The starting design is a 63-residue minibinder that lies against the bacterial cell division protein ZipA, touching it with two helices, a loop and the edges of two strands.

Target: MNSKGTLHFFCGKMAAGKSTKAAEIASEHNAILLSEDEWLKALYADEIKVFDDYLHYSARLKPLLVELVTDMLNRGVSVVMDFPANTLNQRNGFKALFSANNSPHILHYLDVDDELCIHQLKIRSAGLAEGAAFTTEAEFHLVNSYFQPPSEDEGYNMKVYRREST

Starting binder: MKLSKEELLLYAEQAENYLEYFVDSGRPKSLLFRFEDDDGNVFYYSFRQFLKLIEEIKELEKQ

Predicted complex (target, then binder):
Amino acid sequence: MNSKGTLHFFCGKMAAGKSTKAAEIASEHNAILLSEDEWLKALYADEIKVFDDYLHYSARLKPLLVELVTDMLNRGVSVVMDFPANTLNQRNGFKALFSANNSPHILHYLDVDDELCIHQLKIRSAGLAEGAAFTTEAEFHLVNSYFQPPSEDEGYNMKVYRREST
Amino acid sequence: MKLSKEELLLYAEQAENYLEYFVDSGRPKSLLFRFEDDDGNVFYYSFRQFLKLIEEIKELEKQ
Repeated sequence: MNSKGTLHFFCGKMAAGKSTKAAEIASEHNAILLSEDEWLKALYADEIKVFDDYLHYSARLKPLLVELVTDMLNRGVSVVMDFPANTLNQRNGFKALFSANNSPHILHYLDVDDELCIHQLKIRSAGLAEGAAFTTEAEFHLVNSYFQPPSEDEGYNMKVYRREST
Repeated sequence: MKLSKEELLLYAEQAENYLEYFVDSGRPKSLLFRFEDDDGNVFYYSFRQFLKLIEEIKELEKQ
């Protein structure tokens, strides 16, 4: 008799290390890793020409992923979802996945100082065309002013990974 | 930017949809950002133009 699988999802600012942490957690928990970027790249790389295409195909995948993930959890298979969860709305979407089945969940919050995120983002941006990536602290802060940090009032079982610039 | 207050508010909604995905790491940052006005005209903004649009929207919201 299988218990329900655990849903793992992640939040953190740009370049906080969410994809690396997702891979670590999937290995540690013997869970299936689902990565939105890898699916969109594999299925739609030639169709994604502008950022709106990215949103379009992401939304198109969502109903199938909901069915797949819910079925995995109900069958006792743990799932790590490397999918957007940086806003209240995005996190509410994950709540629906585990609440319906009474599946356990963990929200992994990568609470990384802005300076570390900016540093890592600049390293990733090396060699890209101007305007293709963040190049200034002001640009990072502008975009991340829309980040909605999770709070205990949201009611998730949360694990916090704190990293400071030292 | 030569956008009216109404156009800035319309673009704010489209920009917020993009920002939900954009604040997550791993998105293709070289892609242009598509905006459509009420007349059906389509405009493509570079990442830097998108960020300047965001700045204008935030300043308008302070008023």

Helix 1 runs through the middle of the site, from the target's F51 and L55, past its P84–T87 loop, to V143 and Y146. The binder's loop pairs backbone to backbone with target F51, while helix 2 leans on target E139, L142 and Y146. All structures and outcomes here are computed predictions, untested by experiment.

## Step 1: L31I

If L31I is applied to the binder, predicted binding stays about flat. This loop leucine rests on the target's K49, V50 and F51. Isoleucine, equally hydrophobic but branched nearer the backbone, keeps V50 and F51 and gives up K49. Leucine stays.

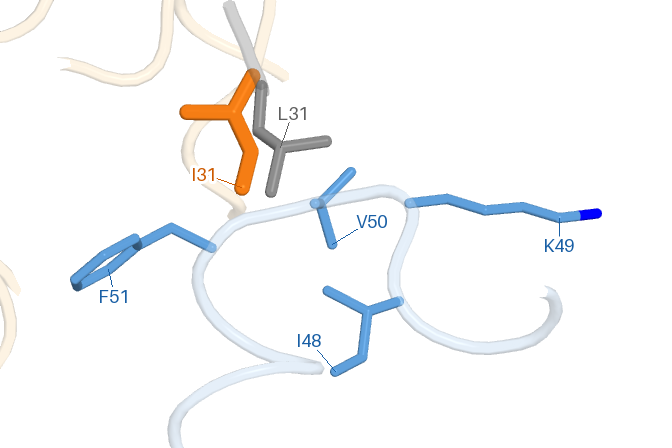
L31I beside target I48, K49, V50 and F51, with the old side chain gray, the new one orange and target residues blue. The close-ups each come from a single predicted structure, whose polar contacts are dashed; a bond that most other predictions lack is treated as absent in the text.

## Step 2: R48H

The modelled grip of the R48H variant neither tightens nor loosens. On helix 2, arginine only grazes target E139, and histidine brushes A133, F134 and E139, so the position seems peripheral. Elsewhere, binder L31 gains target I48 and binder E16 leaves target Y146. The substitution is not kept.

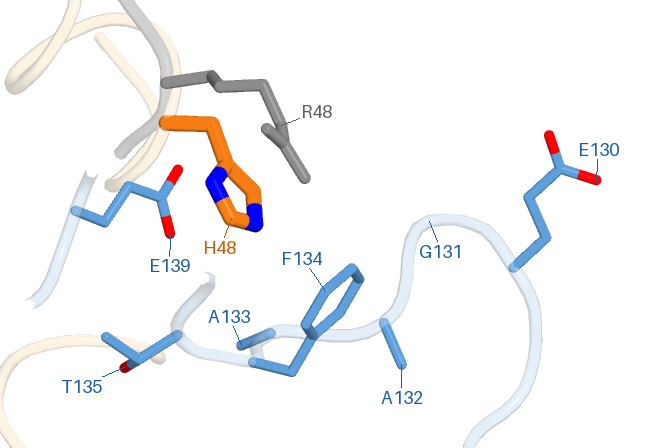
R48H near target E130–T135 and E139.

## Step 3: L19M

What L19M produces is tighter predicted binding. Both side chains reach from helix 1 to the target's V143 and Y146, so the contacts alone don't explain the gain. Methionine's flexible, unbranched chain may fit that hydrophobic surface better. This becomes the incumbent.

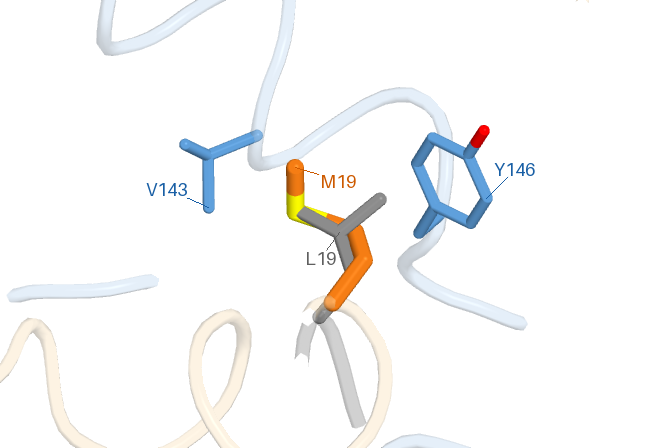
L19M against target V143 and Y146.

## Step 4: L31V

Upon L31V, the complex is predicted to form about as readily. The incumbent's leucine touches target V50 and Y54; the shorter valine touches V50 and F51. Binder R27 loses its salt bridge to target E36 and its packing on F51 and Y54, at no evident cost. The incumbent stands.

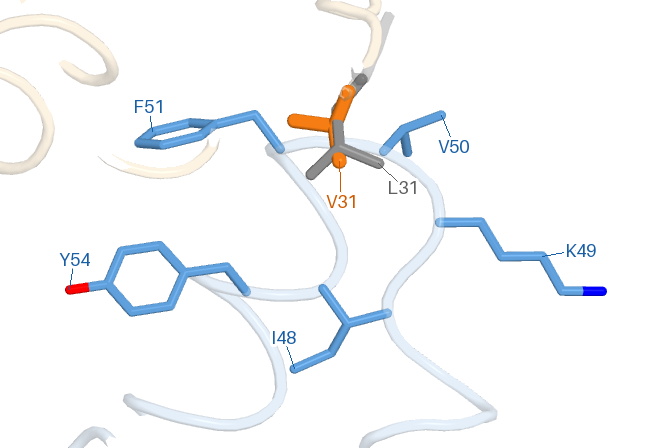
L31V beside target I48–F51 and Y54.

## Step 5: E16N and E20Y

With E16N and E20Y, the binder is expected to bind far less tightly. On helix 1, E16 hydrogen-bonds to target Y146, while E20 hydrogen-bonds to T87 and, through the backbone, to Q90. The variant has no reliable pose, so its contacts can't be read. Either the shorter asparagine or the bulky tyrosine could be responsible, and both are discarded.

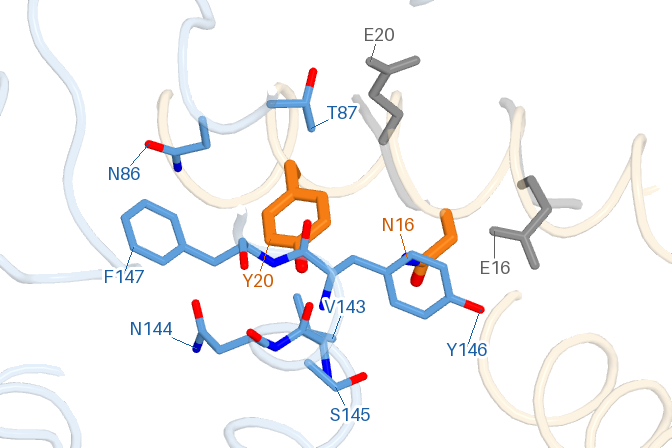
E16N and E20Y, laid onto the earlier pose, near target N86, T87 and V143–F147.

## Step 6: F47I

The binder bearing F47I is predicted to engage the target about as tightly as the incumbent does. Both residues pack from helix 2 onto target F134, suggesting that an aromatic ring is unnecessary here. Binder Y21 slips off target S58, and binder R27 off E36 and F51. Phenylalanine stays.

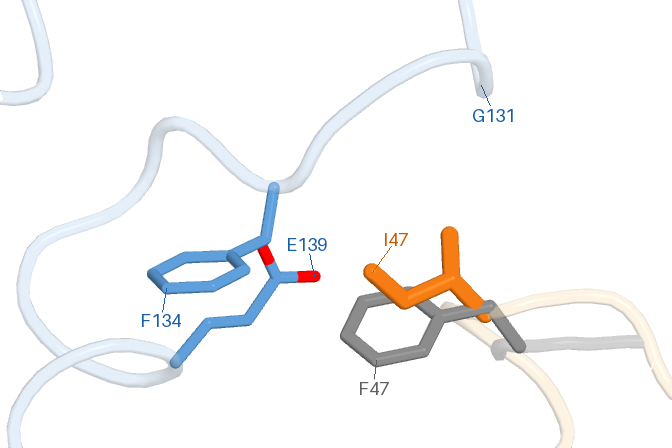
F47I near target G131, F134 and E139.

## Step 7: L32A

If L32A is applied, computed binding holds roughly level. This loop residue meets target F51 through a hydrogen bond between backbones, which alanine makes too. That probably explains why the side chain can be trimmed. The incumbent is unchanged.

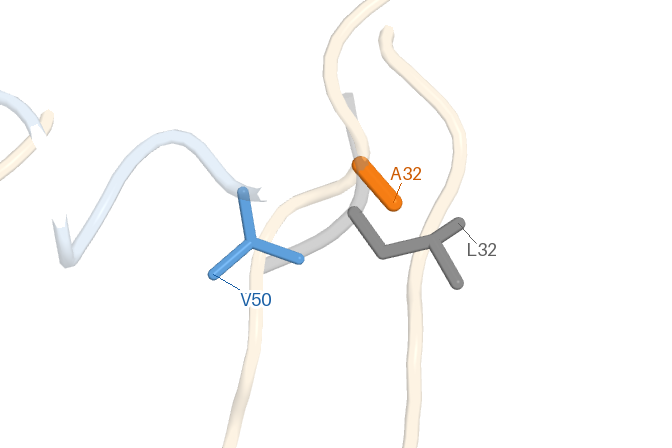
L32A beside target V50.

## Step 8: L51W

The predicted grip of the L51W variant loosens. Leucine on helix 2 sits against target E139 and L142, and tryptophan extends this to A138 and V143. Despite the added contact, the large ring may crowd the helices. Binder R27 also loses target E36, though that was harmless earlier. Leucine is retained.

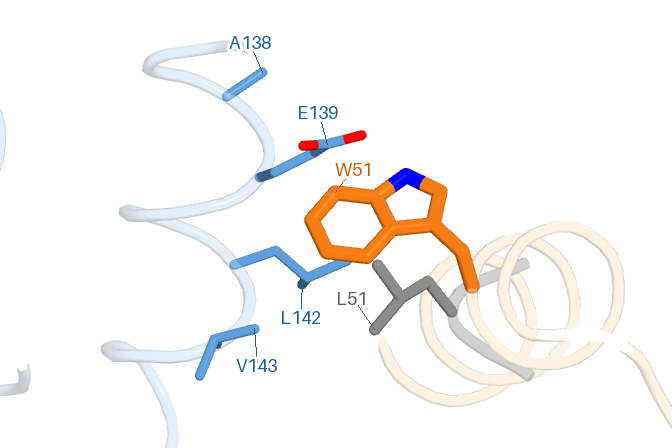
L51W against target A138, E139, L142 and V143.

## Step 9: D24Y

What D24Y produces is stronger modelled binding. Aspartate, at the end of helix 1, touches target P84 and N86 and hydrogen-bonds to N86 and the A85 backbone. Tyrosine reaches further, packing on K18 and F83–N86 and hydrogen-bonding to D82 and the F83 backbone, with a backbone bond to K18 besides. A ring with a polar tip seems well matched to this partly polar recess.

Binder V23 gains a backbone bond to target N86, while binder E16 leaves Y146 and binder R27 loses its salt bridges to E36 and D37. D24Y is carried forward.

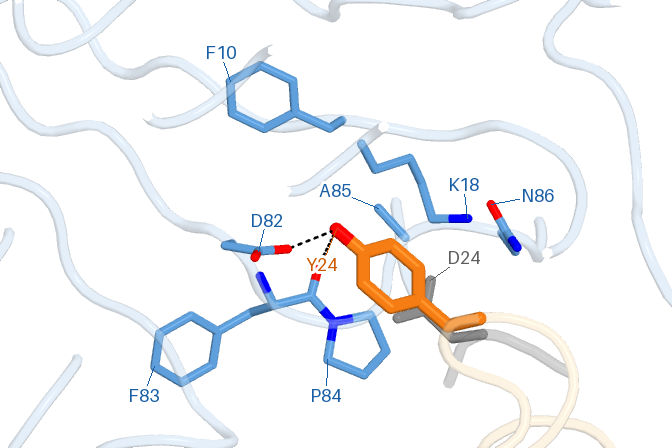
D24Y among target F10, K18 and D82–N86.

## Step 10: F22L and R48K

Upon F22L and R48K together, the complex is predicted to form more readily. On helix 1, phenylalanine spans target F51 and V143, whereas leucine keeps only F51. R48 has a salt bridge to target E130 in the incumbent; lysine merely grazes E139. These losses don't explain the gain, and neither substitution can be credited alone. Both join the incumbent.

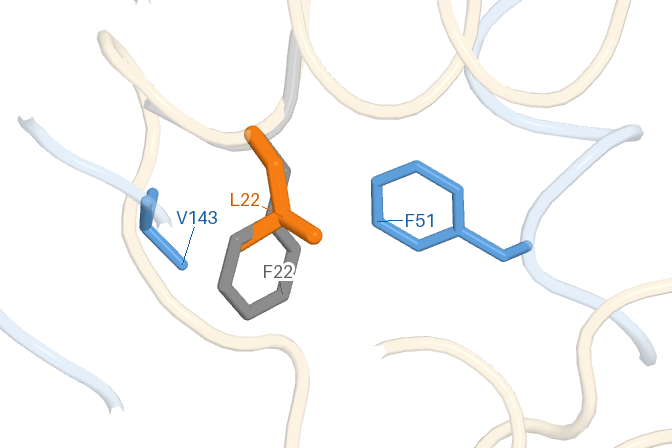
F22L with target F51 and V143.

## Step 11: Y24F and R27Q

With Y24F and R27Q, the binder is expected to bind much less tightly, and in a different pose. F24 leaves the recess for target D37, E38 and K41. Loop residue R27 has no stable contact beforehand, but glutamine hydrogen-bonds to the backbone of target A45 and I48. Losing the tyrosine hydroxyl is a plausible cause, though the pair doesn't isolate it. Neither is kept.

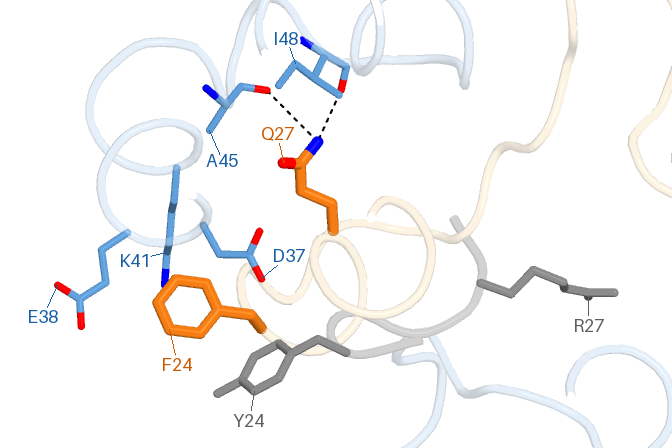
Y24F and R27Q near target D37, E38, K41, A45 and I48, with the old binder laid onto the new pose.

## Step 12: V23S

The binder bearing V23S is predicted to engage the target far less tightly than the incumbent does. Valine on helix 1 nestles against target V143, Y146 and F147 and makes a backbone bond to N86. Serine holds no lasting contact, and the pose changes. A small polar group presumably cannot anchor this hydrophobic patch. Valine stays.

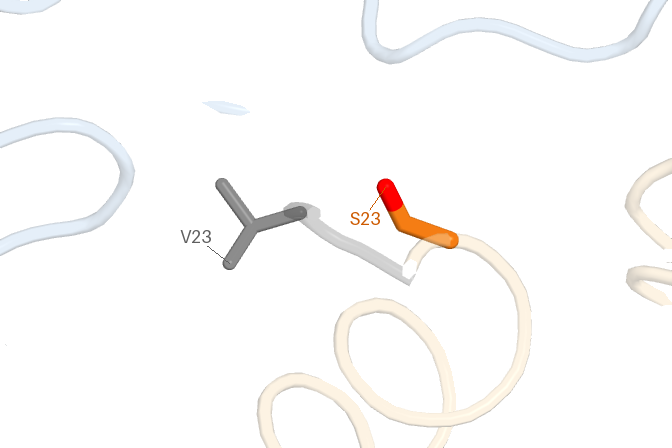
V23S, with the old binder laid onto the new pose and no target residue close enough to draw.

## Step 13: Y24D

If Y24D is applied, predicted binding goes down. Aspartate only skims target K18, F83, P84 and N86, losing tyrosine's packing and its bonds to D82 and F83. Binder Y21 also loses a hydrogen bond to target E36, and binder L31 leaves Y54. Aspartate appears too short to fill the recess, and tyrosine remains.

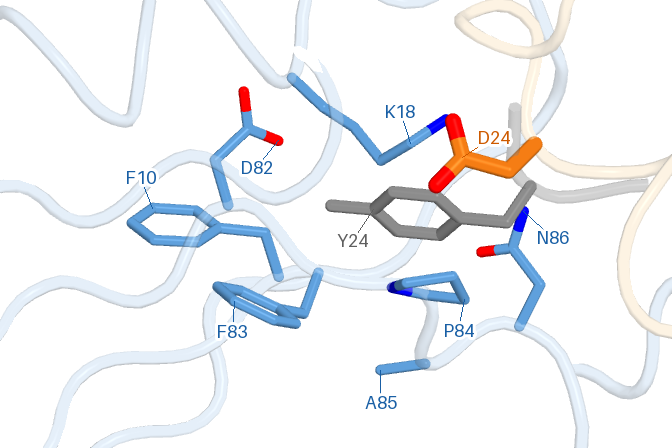
Y24D among target F10, K18 and D82–N86.

## Step 14: L31I

The modelled grip of the L31I variant tightens. Both residues touch target K49, V50, F51 and Y54, and the only new contact is binder R34 on target V50. The same substitution was neutral in step 1, so its benefit may depend on the intervening changes; the contacts say little about why. It becomes the incumbent.

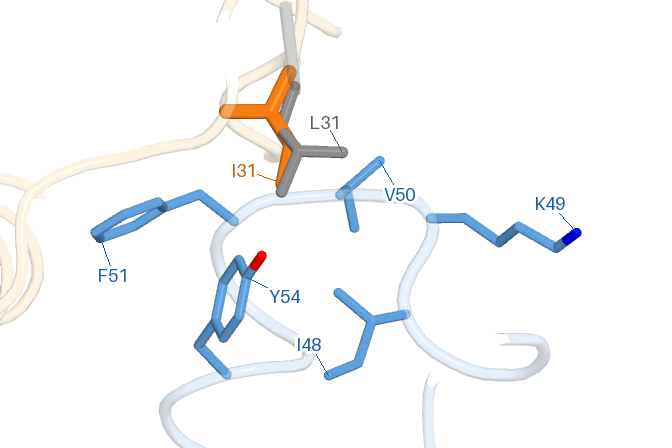
L31I beside target I48–F51 and Y54.

## Step 15: E20S and F33I

What E20S and F33I produce is much weaker predicted binding, in an altered pose. E20's hold on target T87 and Q90 disappears, and serine hydrogen-bonds to D37 instead. On strand 1, isoleucine still touches target F51, as phenylalanine does. Together with step 5, this casts suspicion on replacing E20, although it is never changed alone. Both are rejected.

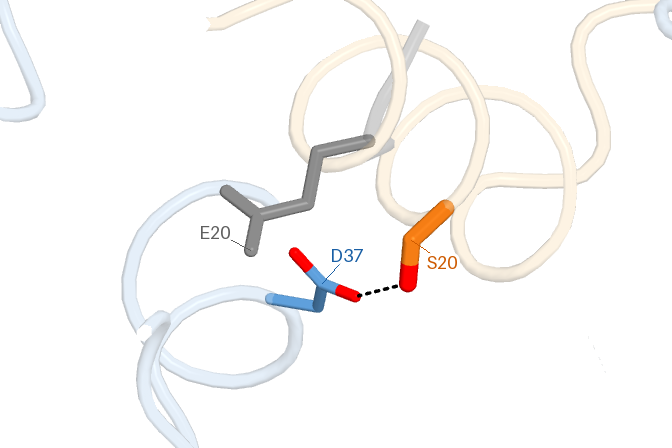
E20S near target D37, with the old binder laid onto the new pose.

## Step 16: G26P

Upon G26P, the complex is predicted to form less readily. The loop glycine scarcely reaches target F51, while proline packs on M14 and F134. Binder Y24 gains a backbone bond to target K18 but loses packing on D82 and A85, and binder I31 leaves K49. Proline's rigid backbone may distort the turn and unseat its neighbours. Glycine stays.

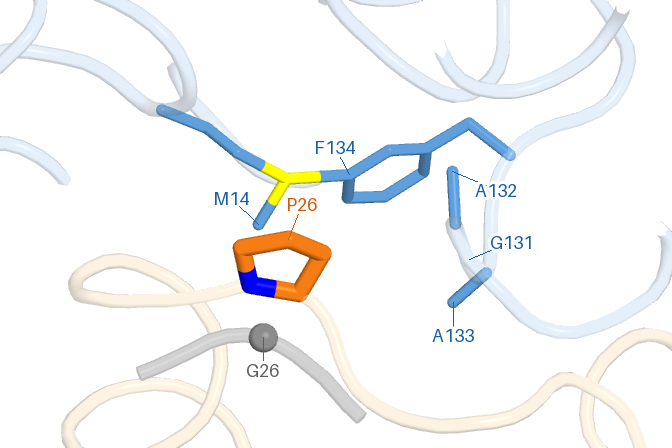
G26P near target M14 and G131–F134.

## Step 17: Y24D

With Y24D, the binder is expected to bind far less tightly. Aspartate touches target P84, bonds to the A85 backbone and makes a backbone bond to K18, but tyrosine's broad packing and its bonds to D82 and F83 are gone. This agrees with steps 9 and 13, and the incumbent stands.

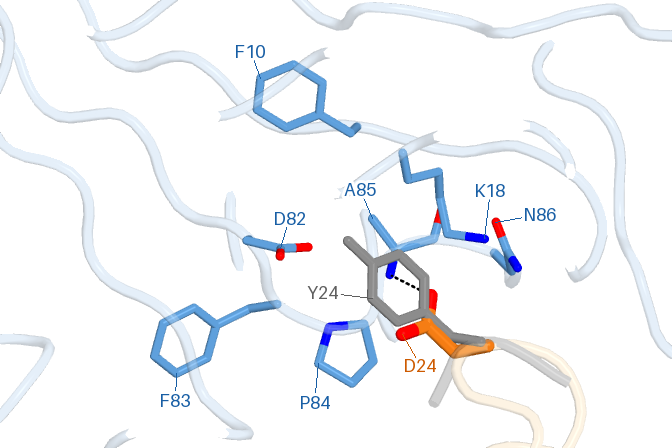
Y24D among target F10, K18 and D82–N86.

## What the target wants

The best design is the step 14 incumbent, carrying L19M, F22L, D24Y, L31I and R48K. It has a confidently modelled interface and is predicted to bind far better than the start.

Final binder: MKLSKEELLLYAEQAENYMEYLVYSGRPKSILFRFEDDDGNVFYYSFKQFLKLIEEIKELEKQ

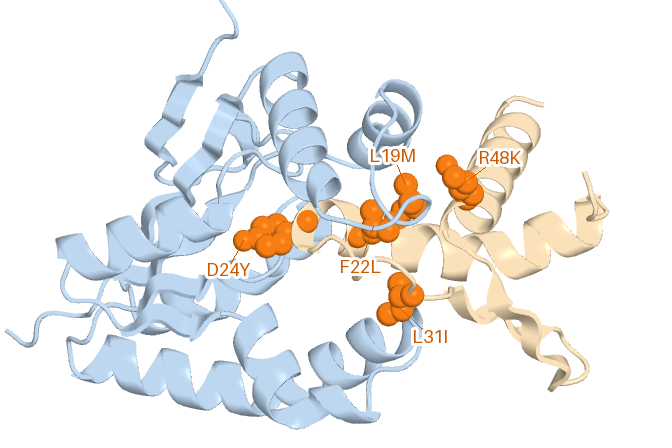
The final complex, with the target pale blue, the binder pale orange and side chains that differ from the start as orange spheres.

The predictions favor an interface built on helix 1. Binder position 24 wants tyrosine, packed along target F83–N86 and hydrogen-bonded to D82. Position 23 wants a hydrophobe such as valine against target V143, Y146 and F147, and position 19 prefers methionine to leucine. Binder E20 is worth keeping by target T87 and Q90, though that evidence comes from paired substitutions, as does the support for L22 and K48.

Around target F51, the models favor isoleucine at binder position 31, at least in the later background, while position 32 appears to need only its backbone. Positions 47 and 48 tolerate the changes tried, and binder R27's salt bridges seem dispensable. The predictions argue against serine at 23, aspartate at 24, proline at 26 and tryptophan at 51, where leucine suits target E139 and L142 better.